Designing a binder for the YtkA-like protein of Methylomagnum ishizawai, one step at a time

The target is a YtkA-like protein from the bacterium Methylomagnum ishizawai, and the sequence shown may be one domain of it. The binder is a minibinder, a small protein of 68 residues.

Target sequence: MKRDFPLGVPVLCLWAALSIPAPAAASPEPCAGPGLEQRVGGLRVVLAGGSPTPAAVGPNLWTVRIEGRNGKPLAGAAVVLRPFMEAHGHGTVPDHFQGGEEAPGRYRLGPFDLFMPGDWRMEIRVAPRRGRPAAAVFHACIQE
Starting binder sequence: SPADAGLSPEERRRRWEELVVAPMRYAQRYWRRRIRQFRREGDAEALAQAQRYARETQQVIVESYEAQ

Here is the predicted structure of the unmutated complex.
């Protein structure tokens, strides 16, 4: 643990400073960018908003819109968010968040604390009042 | 994890330190900051919750070392 911190700091080159390349986008491995919409089980689940945007380390609040098979807002559903980091094998605390319906078919999720950077698998389970439950999966790619 | 199949023991330990320990230490620093904030604000409910999260983060680290 106290070994293998190889630090190589190259000598500064003032001549090259004028053409510094942009830093590479974070998270090459399995961090998928967030999708805005998922279709599951005849439902359309749309990530309609978030605070902050983009999602970041710290408290986050998501708004999702859910439409049923008929294309109309799906009111009265039970909606549960479960954030999970597959790479690390843990979720948030608490490990799930019940959504509150703020308008027909529009559900608020959170606030939830994403306490470290990386790829968070955001599972949104939707149980309609009538019909079978379904789960939509989004990915929150969290930078430091 | 099955994703580690084919790695040497040293490579597995390095990946584990990188993917589990380092991020969880970042999480510990995060919850310590939130605890200080809630203490200053006098928000007892948020403080108790943040203290629980900090303990759970530490437990993940301890259990990860025990599994090695």
């Amino acid at each position: 643990m106290k070994r293998d911190f190889p630090l190589g700091v190259p000598v500064l080159c003032l001549w090259a400073a004028l053409s510094i390349p942009a830093p590479a986008a974070a998270s090459p491995e399995p961090c998928a960018g967030p999708g805005l919409e998922q279709r599951v089980g005849g439902l359309r689940v749309v990530l309609a908003g978030g605070s902050p945007t983009p999602a970041a380390v710290g408290p986050n609040l998501w708004t999702v819109r859910i439409e049923g098979r008929n294309g109309k807002p799906l009111a009265g559903a039970a909606v549960v968010l479960r954030p999970f980091m597959e790479a690390h094998g843990h979720g948030t605390v608490p490990d799930h968040f019940q959504g509150g319906e703020e308008a027909p078919g529009r559900y608020r999720l959170g606030p939830f604390d994403l306490f470290m950077p990386g790829d968070w698998r955001m599972e949104i389970r939707v149980a309609p009042r009538r019909g079978r439950p379904a789960a939509a999966v989004f990915h929150a790619c969290i930078q430091e | 994890s099955p994703a580690d199949a084919g790695l040497s023991p040293e490579e597995r330990r390095r990946r584990w330190e990188e993917l589990v320990v380092a991020p969880m230490r970042y999480a510990q620093r995060y919850w310590r900051r939130r605890i200080r904030q809630f203490r200053r604000e006098g928000d007892a409910e948020a403080l108790a919750q943040a203290q629980r999260y900090a303990r759970e983060t530490q437990q993940v680290i301890v259990e990860s070392y025990e599994a090695q």

The site discussed here lies mostly on loops of the target: Val57 to Pro59, Ala87 and His88, Val93, Asp113 to Pro117, and Glu144. Two strand residues, Gly89 and His90, complete it. Much of this surface is hydrophobic, with Phe115 and Met116 as its larger greasy side chains, while Asp113 and Glu144 bring negative charge.

Everything below, structures and outcomes alike, was computed by a prediction model, and none of it has been tested in the laboratory. At the outset, the model could not settle on how the starting binder would dock. Each step tried one or more mutations on the template, meaning the best design so far, and a variant became the new template only if it was predicted to do better.

1. The first step was Ala48Arg, on helix 2 of the binder. By the model, it left the chance of binding about where it was, so the starting design remained the template. The mutation swaps a small, neutral side chain for a long, positively charged one. Neither version was docked with any certainty, so there are no dependable contacts to compare, and the result says little about what this position could do.

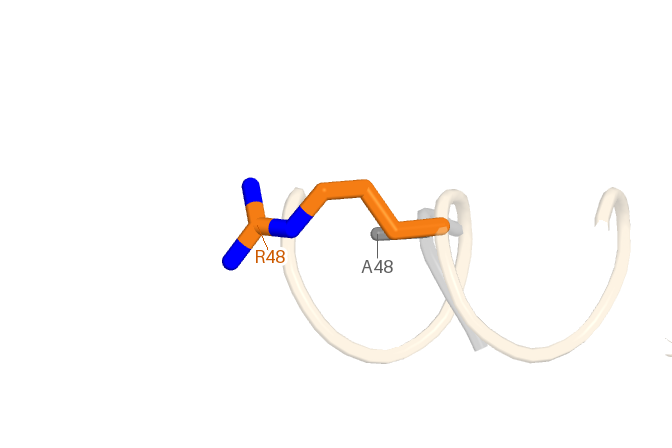
Close-up of Ala48Arg, with the old side chain in gray and the new one in orange; target residues would be blue, but none is close enough to be drawn. Only one of the repeated predictions is pictured each time, with dashes for its possible hydrogen bonds; the description keeps to bonds found in a majority of the models.

2. Step 2 was Leu19Phe, on helix 1. Again the prediction hardly moved, and the template was kept. Both side chains are hydrophobic, the phenylalanine being larger and aromatic. With the docking still unsettled before and after, the model offers no contact that would explain why the exchange was neutral.

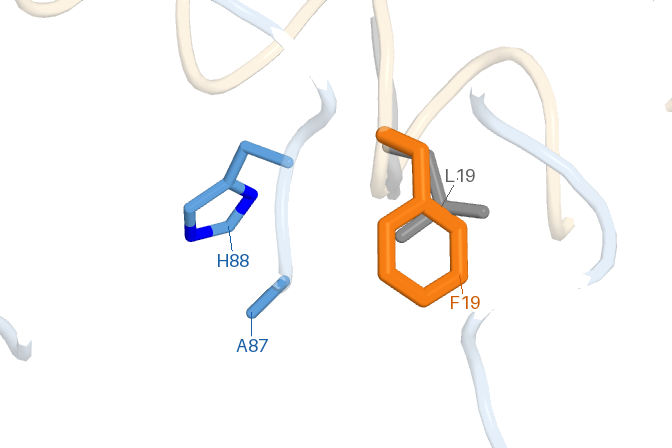
Close-up of Leu19Phe, with the target's Ala87 and His88 drawn.

3. Step 3 combined three mutations on helix 1: Ala27Tyr/Tyr30Met/Arg34Asn. This variant was less likely to bind, by the model, and the starting design stayed on as the template. Together the changes added an aromatic ring at 27, removed one at 30 and took away a positive charge at 34. Neither design had a trustworthy pose, so the contacts cannot explain the drop, and nothing here separates the three mutations.

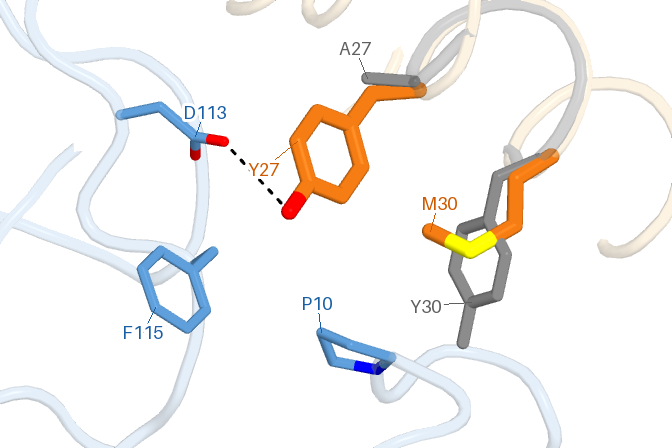
Close-up of Tyr30Met and Ala27Tyr, with the target's Pro10, Asp113 and Phe115 drawn.

4. Step 4 was Tyr26Val, on helix 1. Predicted affinity rose by a large margin, and the variant became the new template. The model now placed the binder with confidence, with Val26 lightly touching the target's Phe115 and Met116. Valine is smaller than tyrosine and has no hydroxyl group, but such a slight contact does not explain so large a gain. The more useful product of this step is a pose that later mutations can be judged against.

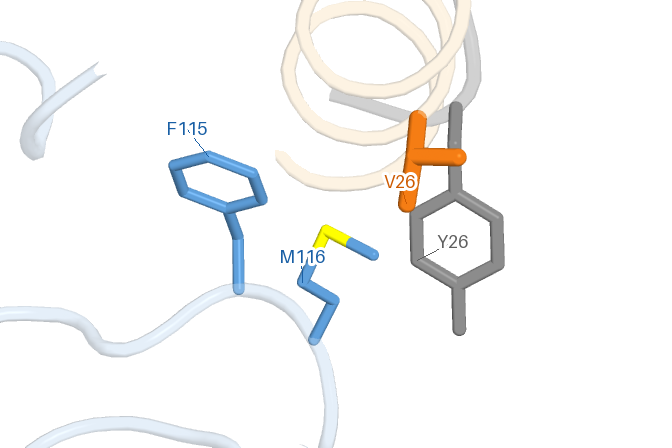
Close-up of Tyr26Val, with the target's Phe115 and Met116 drawn.

5. Step 5 was another triple, Leu19Ser/Val26Met/Glu56Phe, with the first two on helix 1 and the third on helix 2. The model judged it less likely to bind than the template, which was retained. In the template, the backbone of Leu19 hydrogen-bonds to the target's His88, Val26 lightly meets Phe115 and Met116, and Glu56 has a faint contact with Val93 and Pro94. In the variant, Ser19 had no lasting contact and Met26 only grazed Glu144, while Phe56 rested against Phe115. The binder also docked differently. The new aromatic contact may not have made up for what was lost elsewhere, but the three effects cannot be pulled apart.

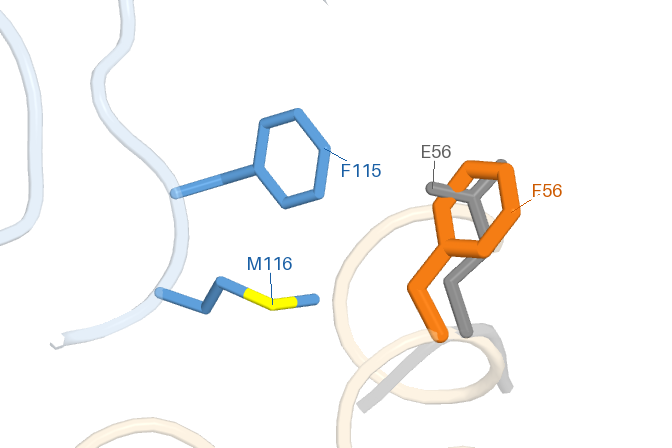
Close-up of Glu56Phe, with the target's Phe115 and Met116 drawn.

6. Step 6 was Trp31Tyr, on helix 1. It brought a large predicted loss, and the template did not change. Trp31 lies against the target's Asp113, and with tyrosine in its place the model no longer found a docking it trusted. Both residues are aromatic, so an aromatic ring alone was evidently not enough for the model. Tryptophan's larger surface is a likely reason, though that is an inference.

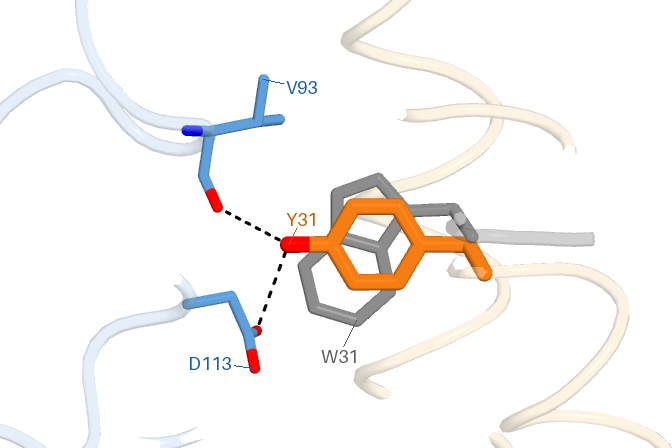
Close-up of Trp31Tyr, with the target's Val93 and Asp113 drawn.

7. Step 7 was Tyr53Gln, on helix 2. Predicted affinity fell sharply, and the template was carried forward unchanged. Tyr53 sits against the target's Val93 and Pro94, two hydrophobic residues. Glutamine is polar and has no ring, and the model could not place the variant reliably. Losing the ring's contact with that pair may have contributed, but the contacts alone do not prove it.

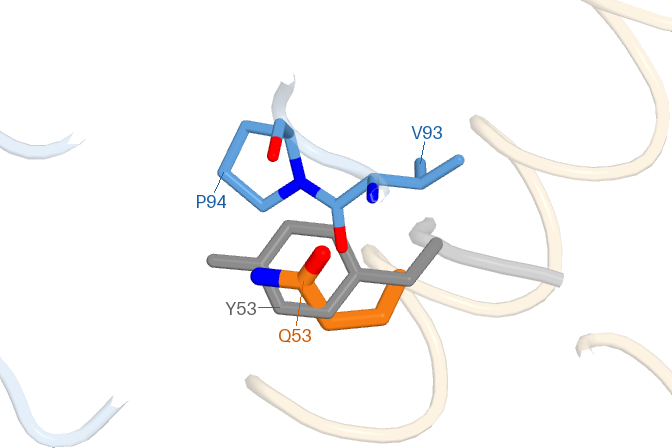
Close-up of Tyr53Gln, with the target's Val93 and Pro94 drawn.

8. Step 8 was Val26Ile, on helix 1, which adds a single carbon to the side chain. The prediction was practically unchanged, and the valine version remained the template. Where Val26 had only a light contact with the target's Phe115 and Met116, Ile26 settled more firmly against Met116. The binder shifted a little, and its Met24 gained a contact with Phe115. Valine and isoleucine are close chemical relatives, which probably explains why the model had little preference between them.

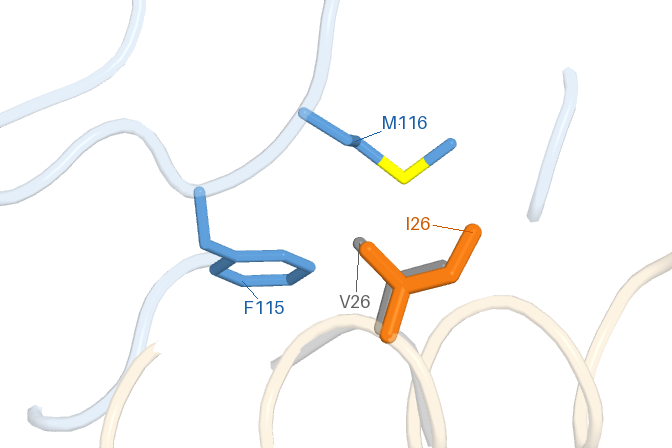
Close-up of Val26Ile, with the target's Phe115 and Met116 drawn.

9. Step 9 was Met24Glu, on helix 1. The variant was far less likely to bind, by the model, so the template stood. Met24 rests against the target's His90 in the template. Glutamate replaces that flexible, hydrophobic side chain with a negatively charged one, and the confident docking disappeared. A charge is probably a poor substitute for a greasy contact at this spot.

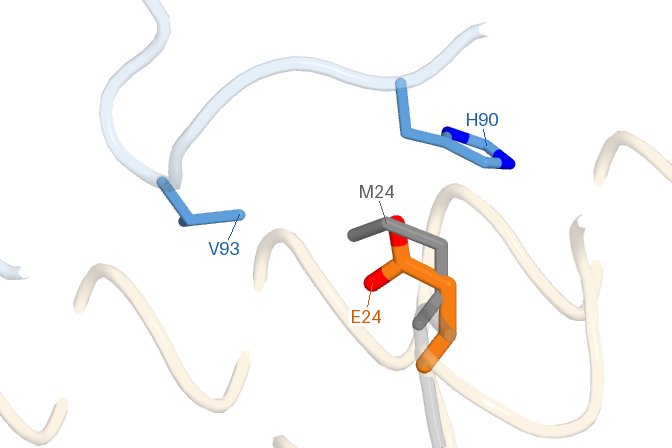
Close-up of Met24Glu, with the target's His90 and Val93 drawn.

10. Step 10 was Arg34Trp, on helix 1. The result was a steep predicted loss, and the arginine version continued as the template. Arg34 does two things there: it lies against the target's Pro59 and forms a salt bridge with Asp113. Tryptophan is large enough to make hydrophobic contacts but carries no positive charge, and the model lost its confident pose. The missing partner for Asp113's negative charge is the likeliest reason.

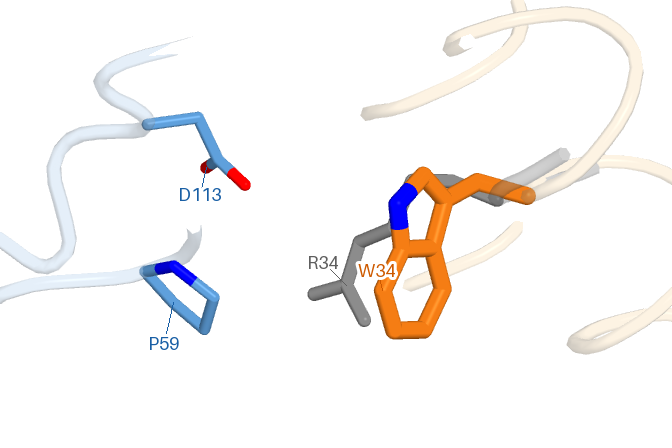
Close-up of Arg34Trp, with the target's Pro59 and Asp113 drawn.

11. Step 11 was Pro23Ala/Met24Ile/Glu56Ile, two mutations on helix 1 and one on helix 2. The model put it far behind the template, which was kept. Pro23 touches the target's His88 and Met116, Met24 touches His90, and Glu56 has a weak contact with Val93 and Pro94. All of these went when the docking became uncertain. The set trims one side chain, reshapes another and removes a negative charge, and the trial cannot say which change did the damage.

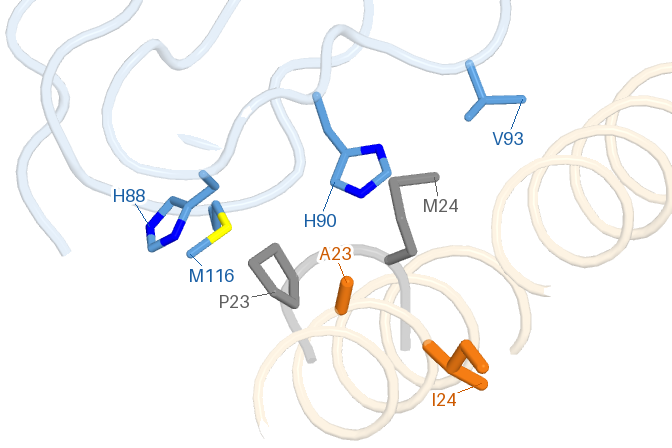
Close-up of Pro23Ala and Met24Ile, with the target's His88, His90, Val93 and Met116 drawn.

12. Step 12 was Ala27Leu/Arg34Ala/Glu56Arg, again with two mutations on helix 1 and one on helix 2. Predicted affinity dropped heavily, and the template was left as it was. Before the change, Ala27 sits against the target's Phe115, Arg34 reaches Pro59 and pairs with Asp113, and Glu56 makes its faint contact with Val93 and Pro94. No reliable pose survived. Removing the positive charge at 34 may well have hurt, but the other two mutations could also have contributed.

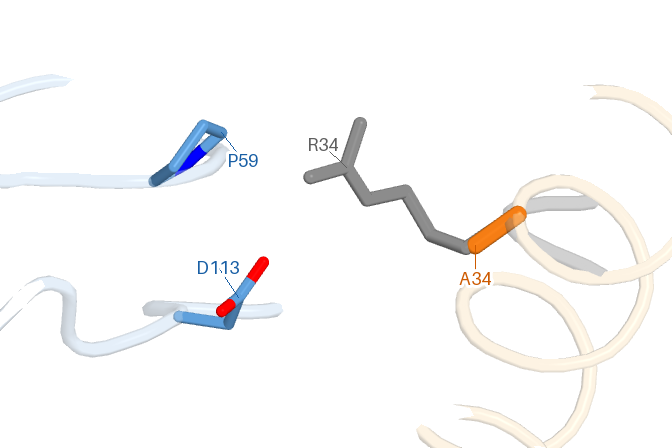
Close-up of Arg34Ala, with the target's Pro59 and Asp113 drawn.

13. Step 13 was Tyr30Arg, on helix 1. It was much less likely to bind, by the model, and did not replace the template. Tyr30 is a busy residue: it lies against the target's Gly58, Asp113 and Phe115, and also hydrogen-bonds to Asp113. Arginine could in principle be drawn to that acidic residue, yet the confident docking was lost. The positive charge evidently did not stand in for the aromatic ring, at least in the prediction.

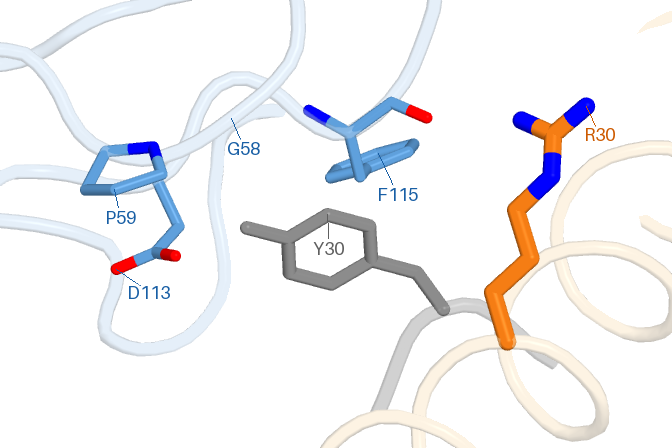
Close-up of Tyr30Arg, with the target's Gly58, Pro59, Asp113 and Phe115 drawn.

14. Step 14 was Pro23Met, on helix 1. The model predicted a large loss, and proline stayed in the template. Pro23 sits against the target's His88 and Met116. Methionine is also hydrophobic, but longer and more flexible, and the model could not find a dependable pose with it. Proline's compact, rigid shape may be what suits this place.

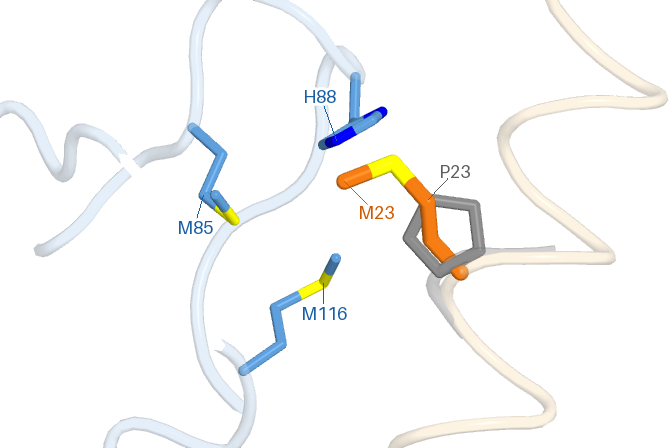
Close-up of Pro23Met, with the target's Met85, His88 and Met116 drawn.

15. Step 15 returned to position 30 with Tyr30Ser. Once more the predicted loss was large, and the template held. Serine keeps a hydroxyl group but has no ring, so it cannot offer the broad contact that Tyr30 makes with the target's Gly58, Asp113 and Phe115. The docking became uncertain here too. The ring therefore seems to matter, and a hydroxyl group on a small side chain was no replacement for it.

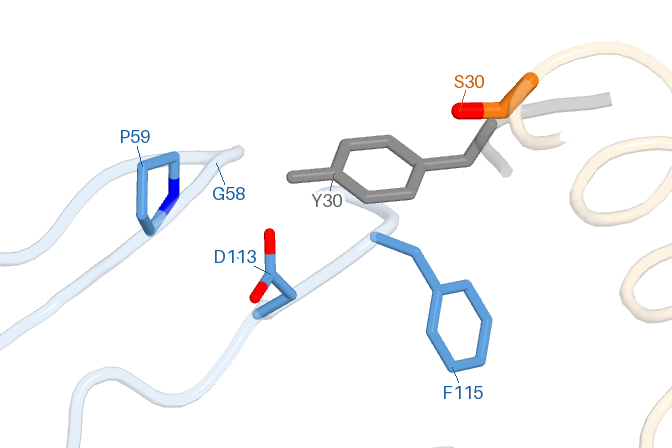
Close-up of Tyr30Ser, with the target's Gly58, Pro59, Asp113 and Phe115 drawn.

16. Step 16 was Tyr53Asn, on helix 2. This variant was more likely to bind, by the model, and it became the new template. Tyr53 had been in contact with the target's Val93 and Pro94; Asn53 kept only Val93, and the binder shifted slightly. On contacts alone, a smaller polar residue looks like a poorer choice, and the close relative glutamine had done badly at this same position. The contacts do not explain the gain, which may be tied to the shift in pose.

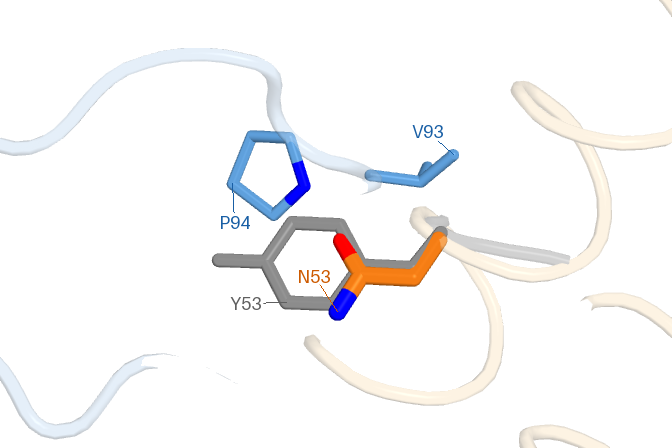
Close-up of Tyr53Asn, with the target's Val93 and Pro94 drawn.

17. Step 17 tried Trp31Tyr again, this time with Asn53 in the background. Predicted affinity again fell a long way, and the Asn53 design remained the template. Trp31 still rests against the target's Asp113, and the smaller tyrosine once more left the model without a docking it trusted. The change at 53 had not made this position more tolerant, which fits the idea that tryptophan's size matters here.

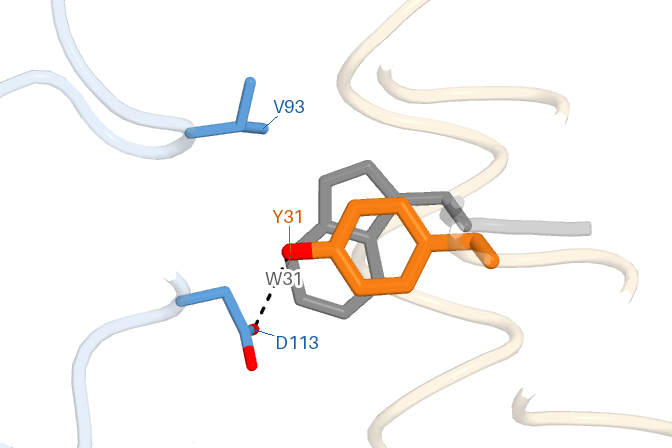
Close-up of Trp31Tyr in the Asn53 design, with the target's Val93 and Asp113 drawn.

18. Step 18 was Glu18Arg/Val26Tyr/Gln28Lys, all on helix 1. The model found it far more likely to bind, and it became the new template. Glu18 had no lasting contact, whereas the side chain of Arg18 hydrogen-bonds to the target's backbone at Ala87, and its own backbone hydrogen-bonds to His88. Tyr26 lies against Met116, Pro117 and Glu144 and hydrogen-bonds to Glu144, far more than Val26 managed. Position 28 touched nothing steadily before or after. The pose moved as well: Leu19 exchanged its backbone hydrogen bond to His88 for side-chain contact with the same residue, Tyr30 reached Val57, and Thr57 of the binder met Phe115, while Met24 let go of His90. The added polar and aromatic contacts probably helped, but the three mutations were never tested separately.

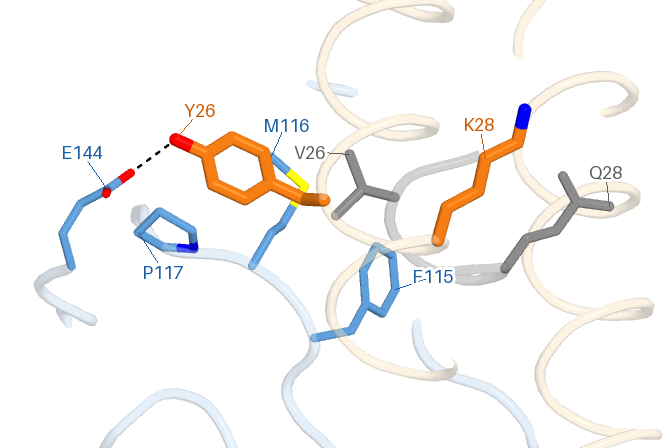
Close-up of Val26Tyr and Gln28Lys, with the target's Phe115, Met116, Pro117 and Glu144 drawn.

19. Step 19 was Tyr26Val/Tyr30Lys/Ile61Met, with the first two on helix 1 and the third on helix 2. It was far less likely to bind, by the model, and the template was not replaced. The mutations removed both tyrosines, including their hydrogen bonds to the target's Glu144 and Asp113, and altered Ile61, which lies against Phe115. The docking was no longer certain. Losing two aromatic rings at once is a plausible cause, though the share of each mutation is unknown.

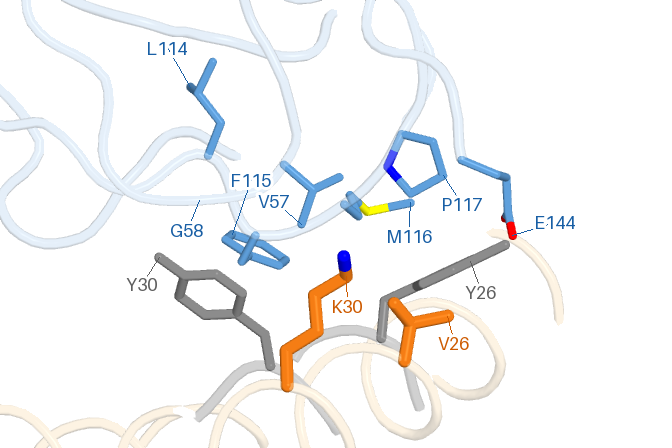
Close-up of Tyr30Lys and Tyr26Val, with the target's Val57, Gly58, Leu114, Phe115, Met116, Pro117 and Glu144 drawn.

The best design overall was therefore the one made in step 18, and the model considers it far more likely to bind than the starting binder. It differs from the start by Glu18Arg, Gln28Lys and Tyr53Asn; position 26 went from tyrosine to valine and back again.

Final binder sequence: SPADAGLSPEERRRRWERLVVAPMRYAKRYWRRRIRQFRREGDAEALAQAQRNARETQQVIVESYEAQ

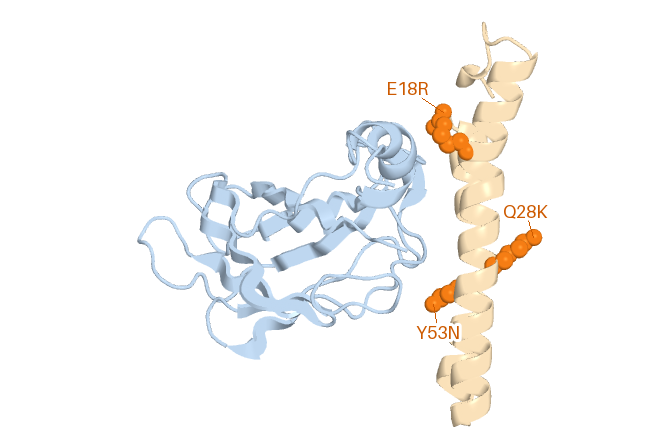
The whole final complex, with the target in pale blue, the binder in pale orange and the side chains that differ from the start shown as orange spheres.

What does this target want from a binder? The predictions favor a helix 1 that pairs aromatic side chains with a well-placed positive charge. Position 30 wants tyrosine, which meets the target's Val57, Gly58, Asp113 and Phe115; arginine and serine each failed there alone, and methionine and lysine did poorly in combinations. Position 31 wants tryptophan against Asp113, since tyrosine fell short on two different templates. Position 34 wants arginine for its salt bridge with Asp113. Tryptophan failed there alone, and the losses with alanine and asparagine came alongside other mutations.

Nearer the start of that helix, position 23 favors proline beside His88 and Met116. Methionine failed on its own, while alanine was tried only in a combination. Position 24 should not carry a negative charge, although methionine's contact with His90 is absent from the best design and so does not seem essential. Arginine at 18 and tyrosine at 26 look promising for reaching Ala87, His88 and Glu144, but they arrived together with Lys28. Position 26 also depends on its surroundings: valine beat tyrosine in the starting design, yet tyrosine is part of the best one.

On helix 2, position 53 favors asparagine over both tyrosine and glutamine, for reasons the contacts do not reveal. Thr57 and Ile61 supply contacts to Phe115, while the side chains of Ser64 and, in the tail beyond the helix, Gln68 hydrogen-bond to the target's backbone at Gly89 and His88. Of these four, only Ile61 was ever changed, and only alongside other mutations, so their importance is still a guess. The same caution applies to keeping alanine at 27 and glutamate at 56, where every replacement came as part of a losing set.

The main things to avoid, on these predictions, are trading away the rings at 30 and 31, removing the positive charge at 34, and putting a negative charge at 24. A look-alike residue is no safe bet either: tyrosine could not stand in for tryptophan at 31, nor glutamine for asparagine at 53.